The target is 6-carboxy-5,6,7,8-tetrahydropterin synthase from Acidobacteriota.

Target sequence: MKAYLTRRYRFSASHRLHCAGMSAEENRAVYGKCNNPHGHGHNYFVEVTVAGQVDAKTGMVCNLADLDAFVNEKIVKRFDFENLNTLPEFAARVPTTENLCVEIYEILQREFHHAEIEKVRMEETMLNAFEYAGGREPRH

Starting nanobody, numbered sequentially along its chain: QLQLVESGGGLVQAGGSMRLSCAASGTSNVYGFGWHRQAPGKQRELVAKIRDGVPYYDDSVKGRFTISRDNTKNTVYLQMNSLKVEDTAVYYCLATGGGKDGKLYWGQGTQVTVSS

This is the structural model for those sequences.
Amino acid sequence: MKAYLTRRYRFSASHRLHCAGMSAEENRAVYGKCNNPHGHGHNYFVEVTVAGQVDAKTGMVCNLADLDAFVNEKIVKRFDFENLNTLPEFAARVPTTENLCVEIYEILQREFHHAEIEKVRMEETMLNAFEYAGGREPRH
Amino acid sequence: QLQLVESGGGLVQAGGSMRLSCAASGTSNVYGFGWHRQAPGKQRELVAKIRDGVPYYDDSVKGRFTISRDNTKNTVYLQMNSLKVEDTAVYYCLATGGGKDGKLYWGQGTQVTVSS
């Protein structure tokens, strides 16, 4: 029987949203306050949902310690307190919360093998959430 | 609102040492502290951070810089040893509050100039 597990993490990072292919005026219009040349920062809340068979011996979809260790080492430690604009992951992509969410999903999909990655959901503020499930519709 | 005030910057000879301080006010609930720096013509980049008592350092400063935190004073320190000319930059303290609405806050920055 397939079951789902969601874990929640936090990190803080700064960014400037700026596209080199647009004028200064266009960038200001598209990104608004997020185009501030000095950048600004957010707390990000990251929910990782994994799926798998419930292990008959442990009763779990996956070992929580393995998931937490992976996310803390490969996601939180990687991005926490960074200026996202300086990271190779964003050399060719604007570091929007959407693109960060996609990048986190892709890191998990490539490298975390103890369970299937169902989706990643990110909250930047209490008013906004972004979710990515590998281009398929998330399960309801 | 969280406010951050840096102090301790200035001019120092290469090979010298300097200690930066950053005091947080406006709330006692500071989740973590960090230091960015911005050299002329460069973007701000992470130098060091401390969250839950665990320090992290950029490779360029590892072994030379030490971040520490005094929770009773809500203050973070950056001890900078064996300074190099390439350490010349404006150093910005940053912090995040522990609440649901926590954001990154920056101080005004303090200039560190390392002369050869």
């Amino acid at each position: 029987m397939k079951a789902y597990l969601t874990r929640r993490y936090r990190f803080s990072a700064s960014h400037r949203l700026h596209c080199a292919g647009m004028s200064a005026e266009e960038n200001r219009a598209v990104y608004g306050k997020c185009n501030n040349p000095h950048g600004h920062g957010h707390n990000y809340f990251v929910e990782v949902t994994v799926a798998g068979q419930v292990d008959a011996k442990t009763g779990m979809v996956c070992n929580l310690a393995d998931l937490d260790a992976f996310v803390n080492e490969k996601i939180v430690k990687r991005f926490d307190f960074e200026n996202l604009n300086t990271l190779p992951e964003f050399a060719a992509r604007v570091p929007t919360t959407e693109n960060l969410c996609v990048e986190i999903y892709e890191i998990l999909q490539r490298e975390f093998h103890h369970a299937e990655i169902e989706k990643v959901r990110m909250e930047e503020t209490m008013l906004n959430a972004f979710e990515y499930a590998g281009g398929r519709e998330p399960r309801h | 609102q969280l406010q951050l005030v840096e102090s301790g910057g200035g001019l120092v000879q290469a090979g010298g040492s300097m200690r930066l301080s950053c005091a947080a006010s406006g709330t006692s609930n500071v989740y973590g502290f960090g230091w960015h720096r911005q050299a002329p013509g460069k973007q701000r980049e992470l130098v060091a951070k401390i969250r839950d008592g665990v320090p992290y350092y950029d490779d360029s400063v590892k072994g030379r810089f030490t971040i520490s935190r005094d929770n009773t004073k809500n203050t973070v320190y950056l001890q900078m040893n064996s300074l190099k000319v390439e350490d010349t930059a404006v150093y910005y303290c940053l912090a995040t509050g522990g609440g649901k609405d926590g954001k990154l806050y920056w101080g005004q920055g303090t200039q560190v100039t390392v002369s050869s």

Every structure and every effect on binding described here comes from a computer prediction, not from a measurement.

What happens when the binder's CDR3 takes G102Q and L104N? In the starting design, our first reference, G102 makes a backbone hydrogen bond to target N43, and L104 rests against target S12, A13, S14, G41 and F81. The variant comes out far behind in the prediction, with no reliable pose. Putting a polar amide in leucine's place may be costly, though the mutations cannot be separated.

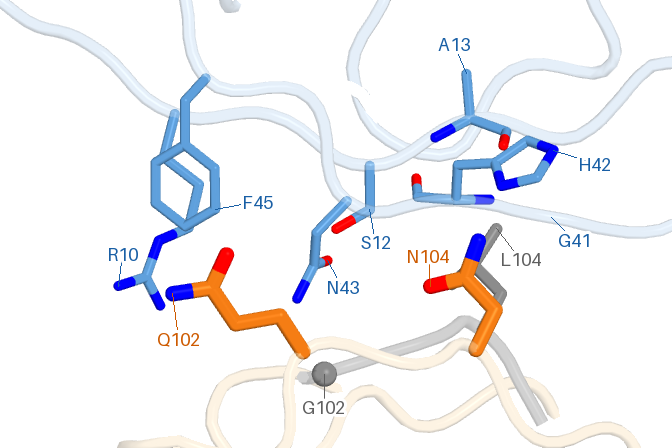
G102Q and L104N, laid onto the reference pose near target S12, A13, G41 and N43, with old side chains gray, new ones orange and target residues blue. In every panel, a dashed line is a polar contact in that particular model; the description keeps to bonds found in a majority of the models.

How about F33L with R51V? Binder F33 grazes target F81, while R51 forms a salt bridge with target D80 and hydrogen-bonds to the backbone of R10. The calculation disfavors the pair and cannot place it confidently. Valine can make neither of arginine's bonds, a likely cause.

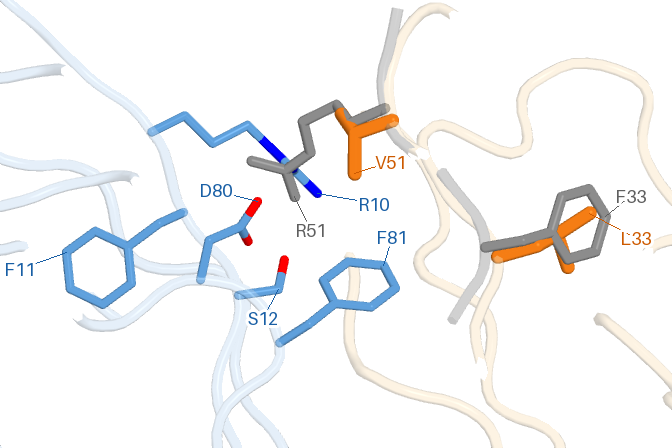
R51V and F33L near target R10, D80 and F81.

What do K49S and G97Y do together? K49, in CDR2, hydrogen-bonds to the backbone of target K77 and D80 and lies against D80 and F81; G97 only brushes target N43. This variant comes out behind, its pose uncertain. Serine is probably too short to stand in for lysine, although the tyrosine may also contribute.

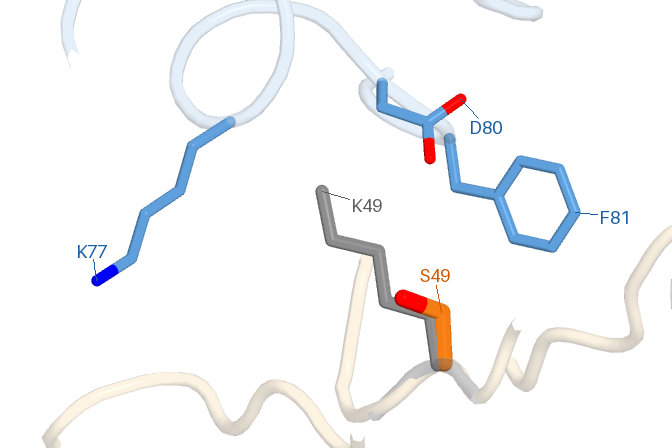
K49S, laid onto the reference pose beside target K77, D80 and F81.

And L94V with L104T? Binder L94 lightly touches target F81, part of the patch that L104 covers. The pair is strongly disfavored by the calculation, and no dependable pose emerges. Two shorter side chains, one of them polar, may leave that patch poorly covered.

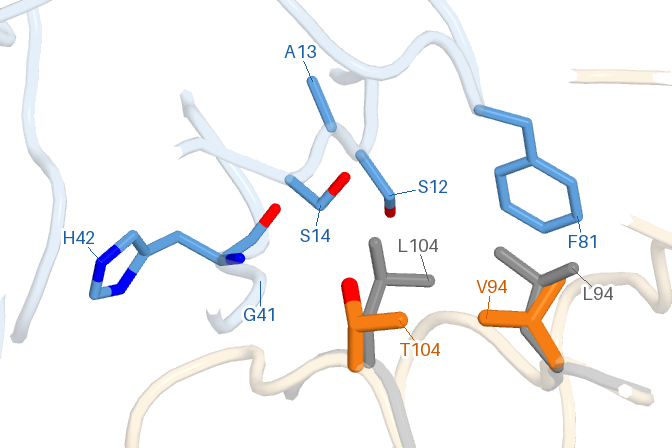
L104T and L94V, laid onto the reference pose near target A13, S14, G41 and F81.

What does G102Y do alone? The glycine offers just its backbone bond to target N43. The variant comes out ahead and becomes the reference. Y102 bonds backbone to backbone with N43, lies against target F45 and E123 through M126, and hydrogen-bonds to E123. Its ring probably helps by covering a surface that glycine cannot reach. Binder D101 also gains a backbone bond to N43.

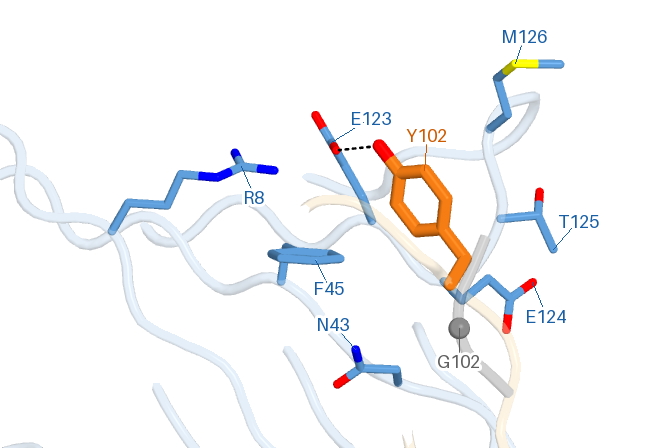
G102Y with target N43, F45 and E123 through M126.

What about another tyrosine nearby, K100Y? The lysine now only skims target F45. The prediction comes out about level, so K100 stays. Y100 does settle against F45, but that added contact brings no evident advantage.

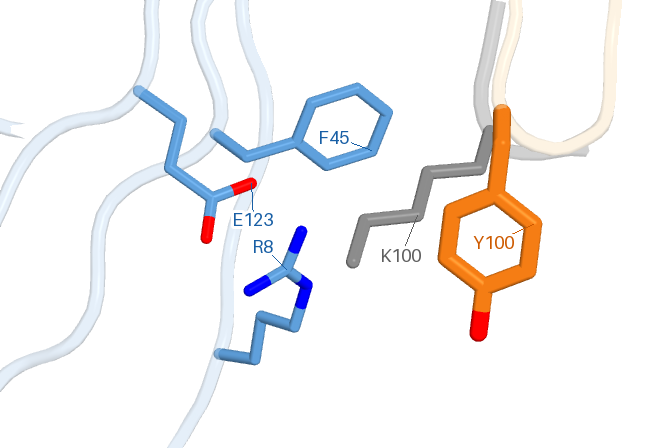
K100Y near target R8, F45 and E123.

How do L94M and L104Q fare? Both leucines now press on target F81, and L104 also meets A13, S14, G41 and H42. The variant falls far behind, without a trustworthy pose. A polar residue at binder position 104 is again the suspect, though again it is not the only mutation.

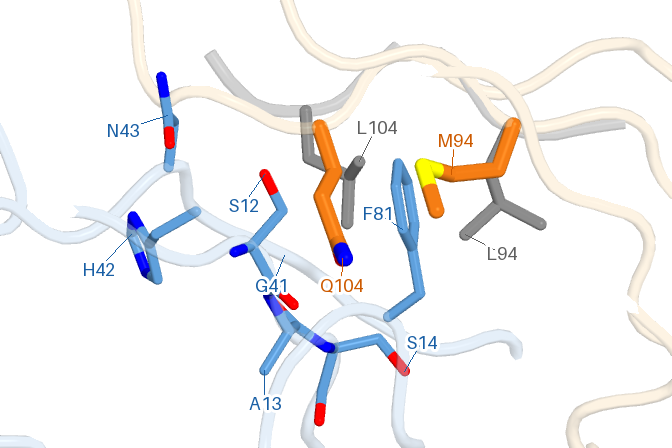
L104Q and L94M, laid onto the reference pose near target A13, S14, H42 and F81.

What follows from K49T by itself? In this reference the lysine bonds to the backbone of target D80 and leans on F81. The calculation strongly disfavors the mutation and finds no convincing pose. Threonine presumably lacks the reach for those contacts.

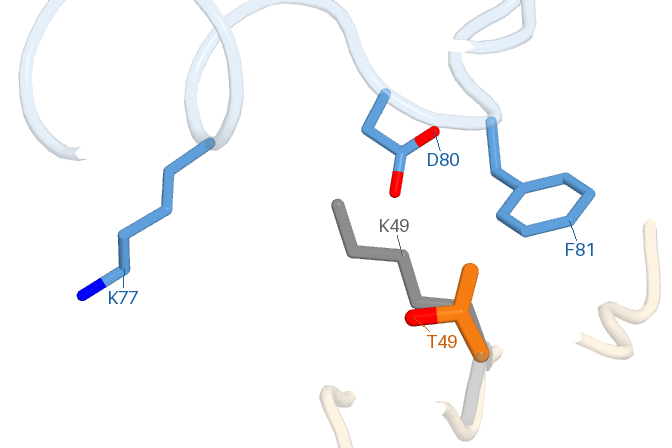
K49T, laid onto the reference pose beside target K77, D80 and F81.

What if two CDR3 glycines change, G98D and G99Y? G98 grazes target R10, and G99 bonds to it through the backbone. The result is roughly a tie, and neither mutation is kept. D98 now makes the backbone bond while Y99 just brushes target R10 and F45, so one bond seems to replace another.

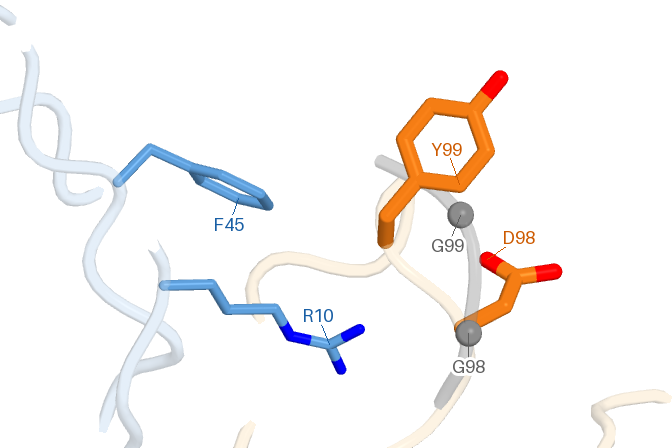
G98D and G99Y near target R10 and F45.

How does the prediction respond to D101S? The aspartate contacts target N43 through a backbone hydrogen bond. The variant comes out behind. S101 keeps that bond, while binder L104 loses target S14 and W106 gains target H40. These contacts do not clearly explain the result.

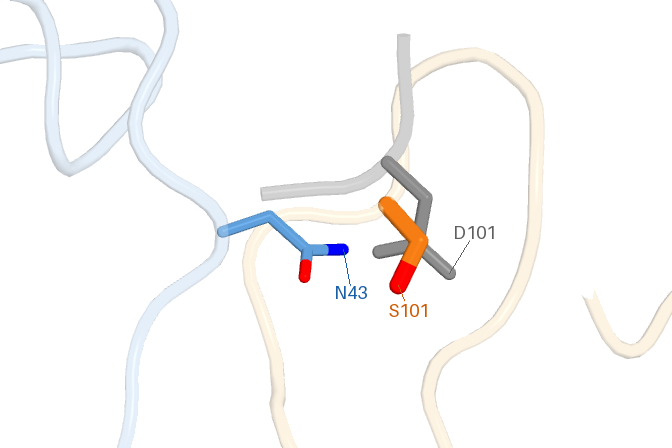
D101S beside target N43.

What of Y31W and F33I in CDR1? Y31 lies against target R10, and F33 scarcely reaches target F81. The calculation has no real preference, so the reference stands. Both replacements keep much the same contacts, which probably explains the tie despite small shifts elsewhere.

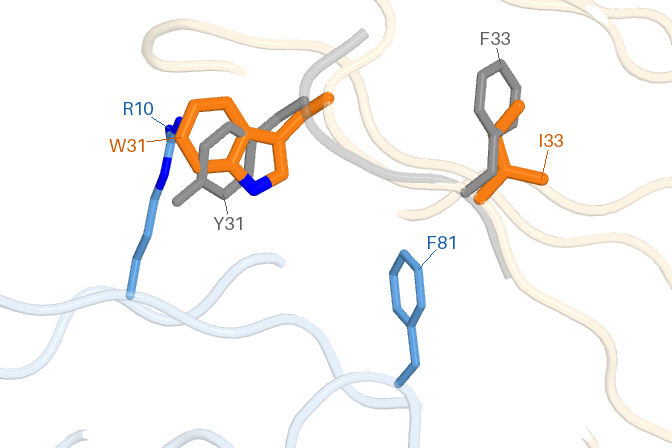
Y31W and F33I near target R10 and F81.

Where do Y31D and G98A lead? Both old residues meet target R10, the tyrosine closely and the glycine faintly. The pair is favored by the calculation and joins the reference. D31 forms a salt bridge with R10, while A98 makes no consistent contact. Charge pairing is the plausible gain, but alanine could also influence the loop's shape.

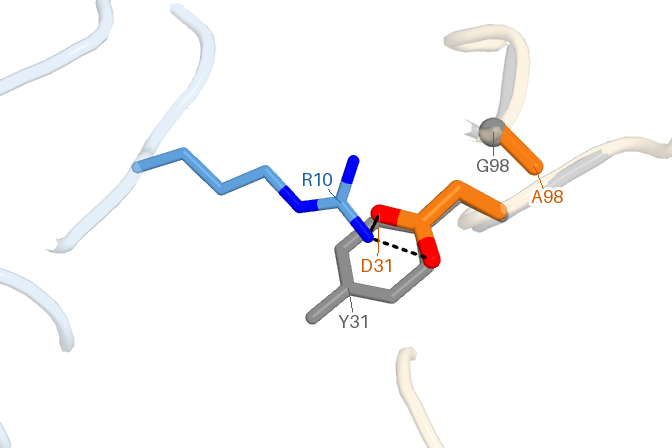
Y31D and G98A with target R10.

What about K103S with L104M? K103 skims target N43, and L104 still covers target A13, S14, G41, H42 and F81. This variant comes out behind. S103 lightly touches G41 and N43, and M104 trades S14 for S12. Leucine's branched shape may fit better, though losing the lysine could matter too.

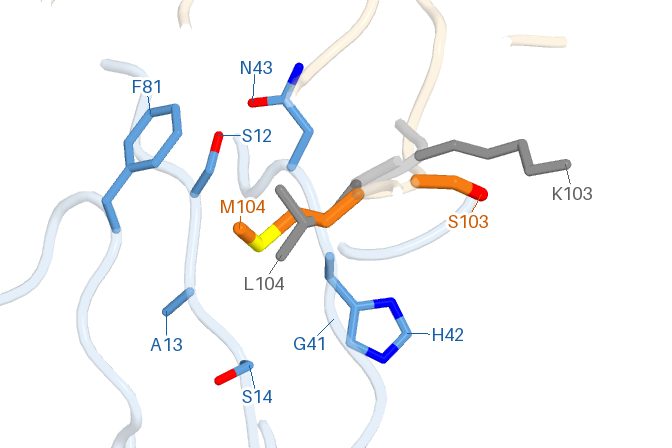
L104M and K103S near target S12, S14, G41, N43 and F81.

Does G97R change anything? The glycine has only glancing contact with target R10 and N43. The variant finishes about even and is not carried forward. Arginine makes the same faint contacts, apparently finding no partner for its side chain.

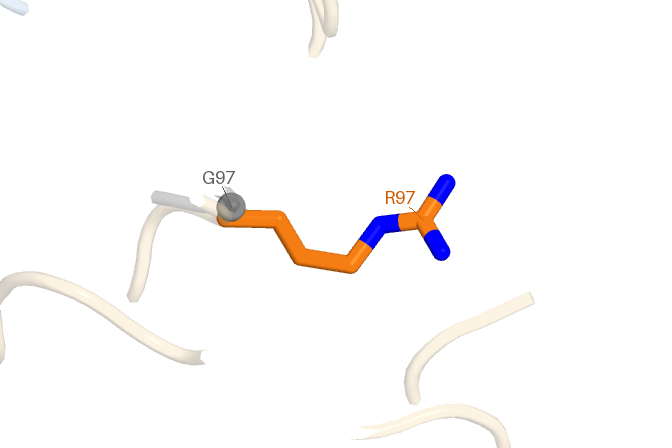
Close-up of G97R in the binder.

What does D31L do? The aspartate holds the salt bridge to target R10. The mutation is disfavored by the calculation. Leucine, similar in size but uncharged, hardly touches R10, which supports the inference that negative charge is useful here.

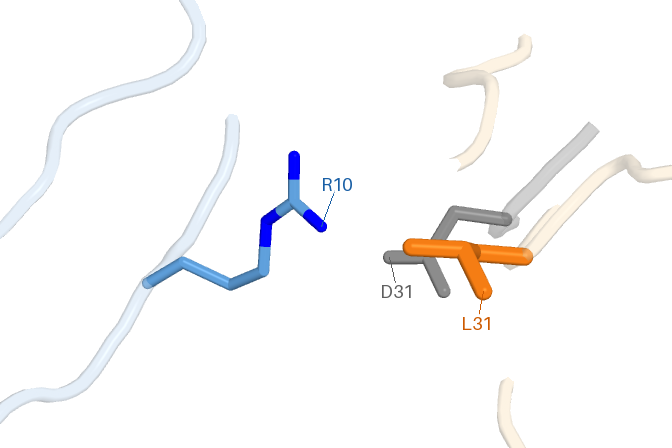
D31L beside target R10.

How do Y102E and L104M compare with the reference? Y102 spans target F45 and E123 through M126, and L104 covers the patch around target A13 and F81. They come out behind. E102 retains only the backbone bond to N43, while M104 gains S12 but loses S14 and H42. Losing the ring and bringing an acid near target E123 and E124 could both hurt, as could the methionine.

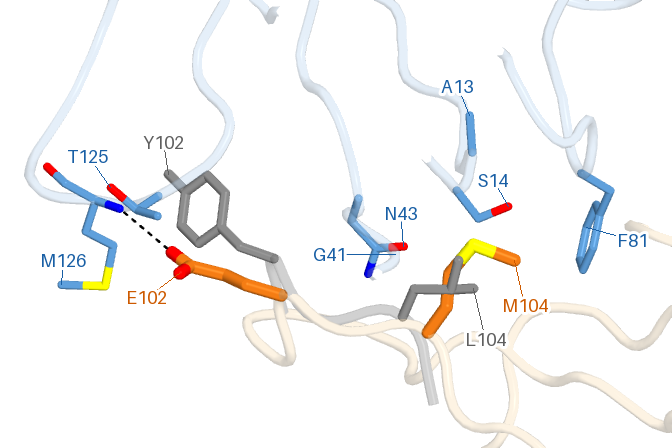
Y102E and L104M near target A13, N43, F81, T125 and M126.

What happens with Y56N and T96S? Y56, in CDR2, grazes target E82, while T96, in CDR3, sits against target N43 and F81. The variant comes out ahead in the prediction and becomes the reference. N56 just brushes target K77, and S96 lightly touches S12, N43 and F81. These sparse contacts do not explain the gain, and neither mutation can be credited alone.

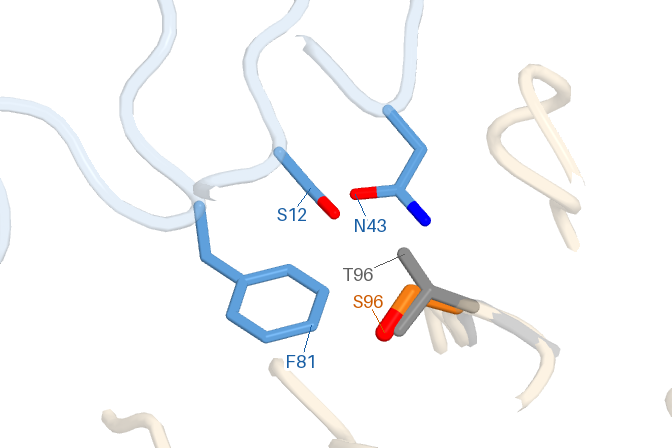
T96S near target S12, N43 and F81.

And K49W with D101S? K49 bonds to the backbone of target K77 and D80 and lies against D80 and F81; D101 has its backbone bond to target N43. The calculation strongly disfavors this variant. W49 keeps only the F81 contact, S101 hardly reaches N43, and binder L104 and W106 both lose target S14. The missing lysine bonds probably add to the cost already seen with D101S.

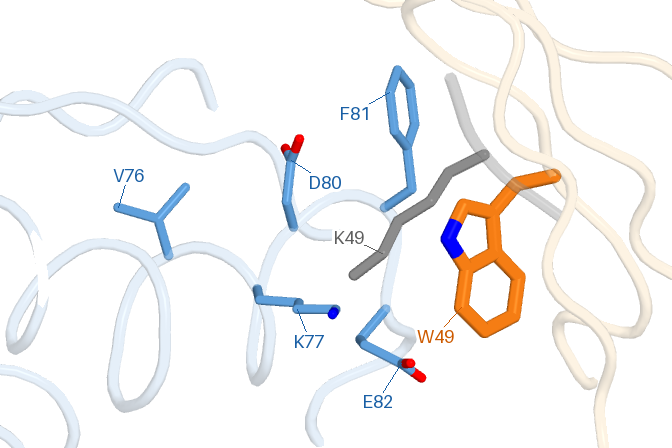
K49W near target K77, D80 and F81.

The best design overall carries Y31D, Y56N, T96S, G98A and G102Y. It comes out far ahead of the start in the prediction, with an interface modelled at moderate confidence.

Final sequence: QLQLVESGGGLVQAGGSMRLSCAASGTSNVDGFGWHRQAPGKQRELVAKIRDGVPNYDDSVKGRFTISRDNTKNTVYLQMNSLKVEDTAVYYCLASGAGKDYKLYWGQGTQVTVSS

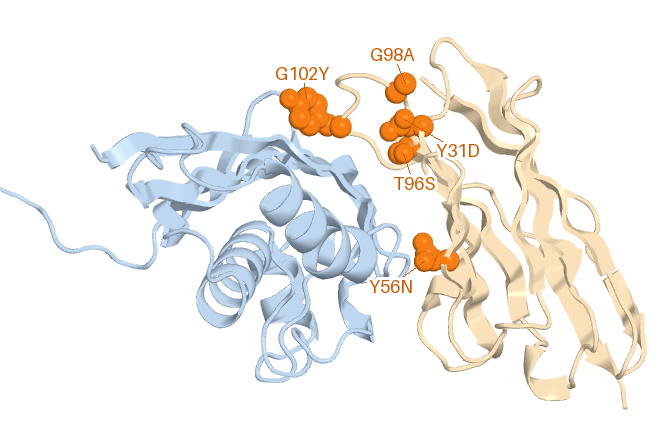
The final complex, with the target pale blue, the binder pale orange and side chains that differ from the start as orange spheres.

So what does this target want from a binder? The predictions favor tyrosine at binder position 102, covering target F45 and E123 through M126, and leucine at 104, against target A13, S14, G41, H42 and F81. They favor lysine at 49 to reach the backbone of target K77 and D80, aspartate at 31 to pair with target R10, and aspartate over serine at 101. Arginine at 51, bridging to target D80, also appears useful, as does the combination of N56 and S96, though that evidence comes only from paired mutations.

Larger side chains at binder positions 97, 99 and 100 bring no evident predicted benefit. The changes to avoid are replacing K49 with a short or aromatic residue, removing the charge at 31, giving up the ring at 102 and, judging from paired mutations, putting a polar side chain at 104.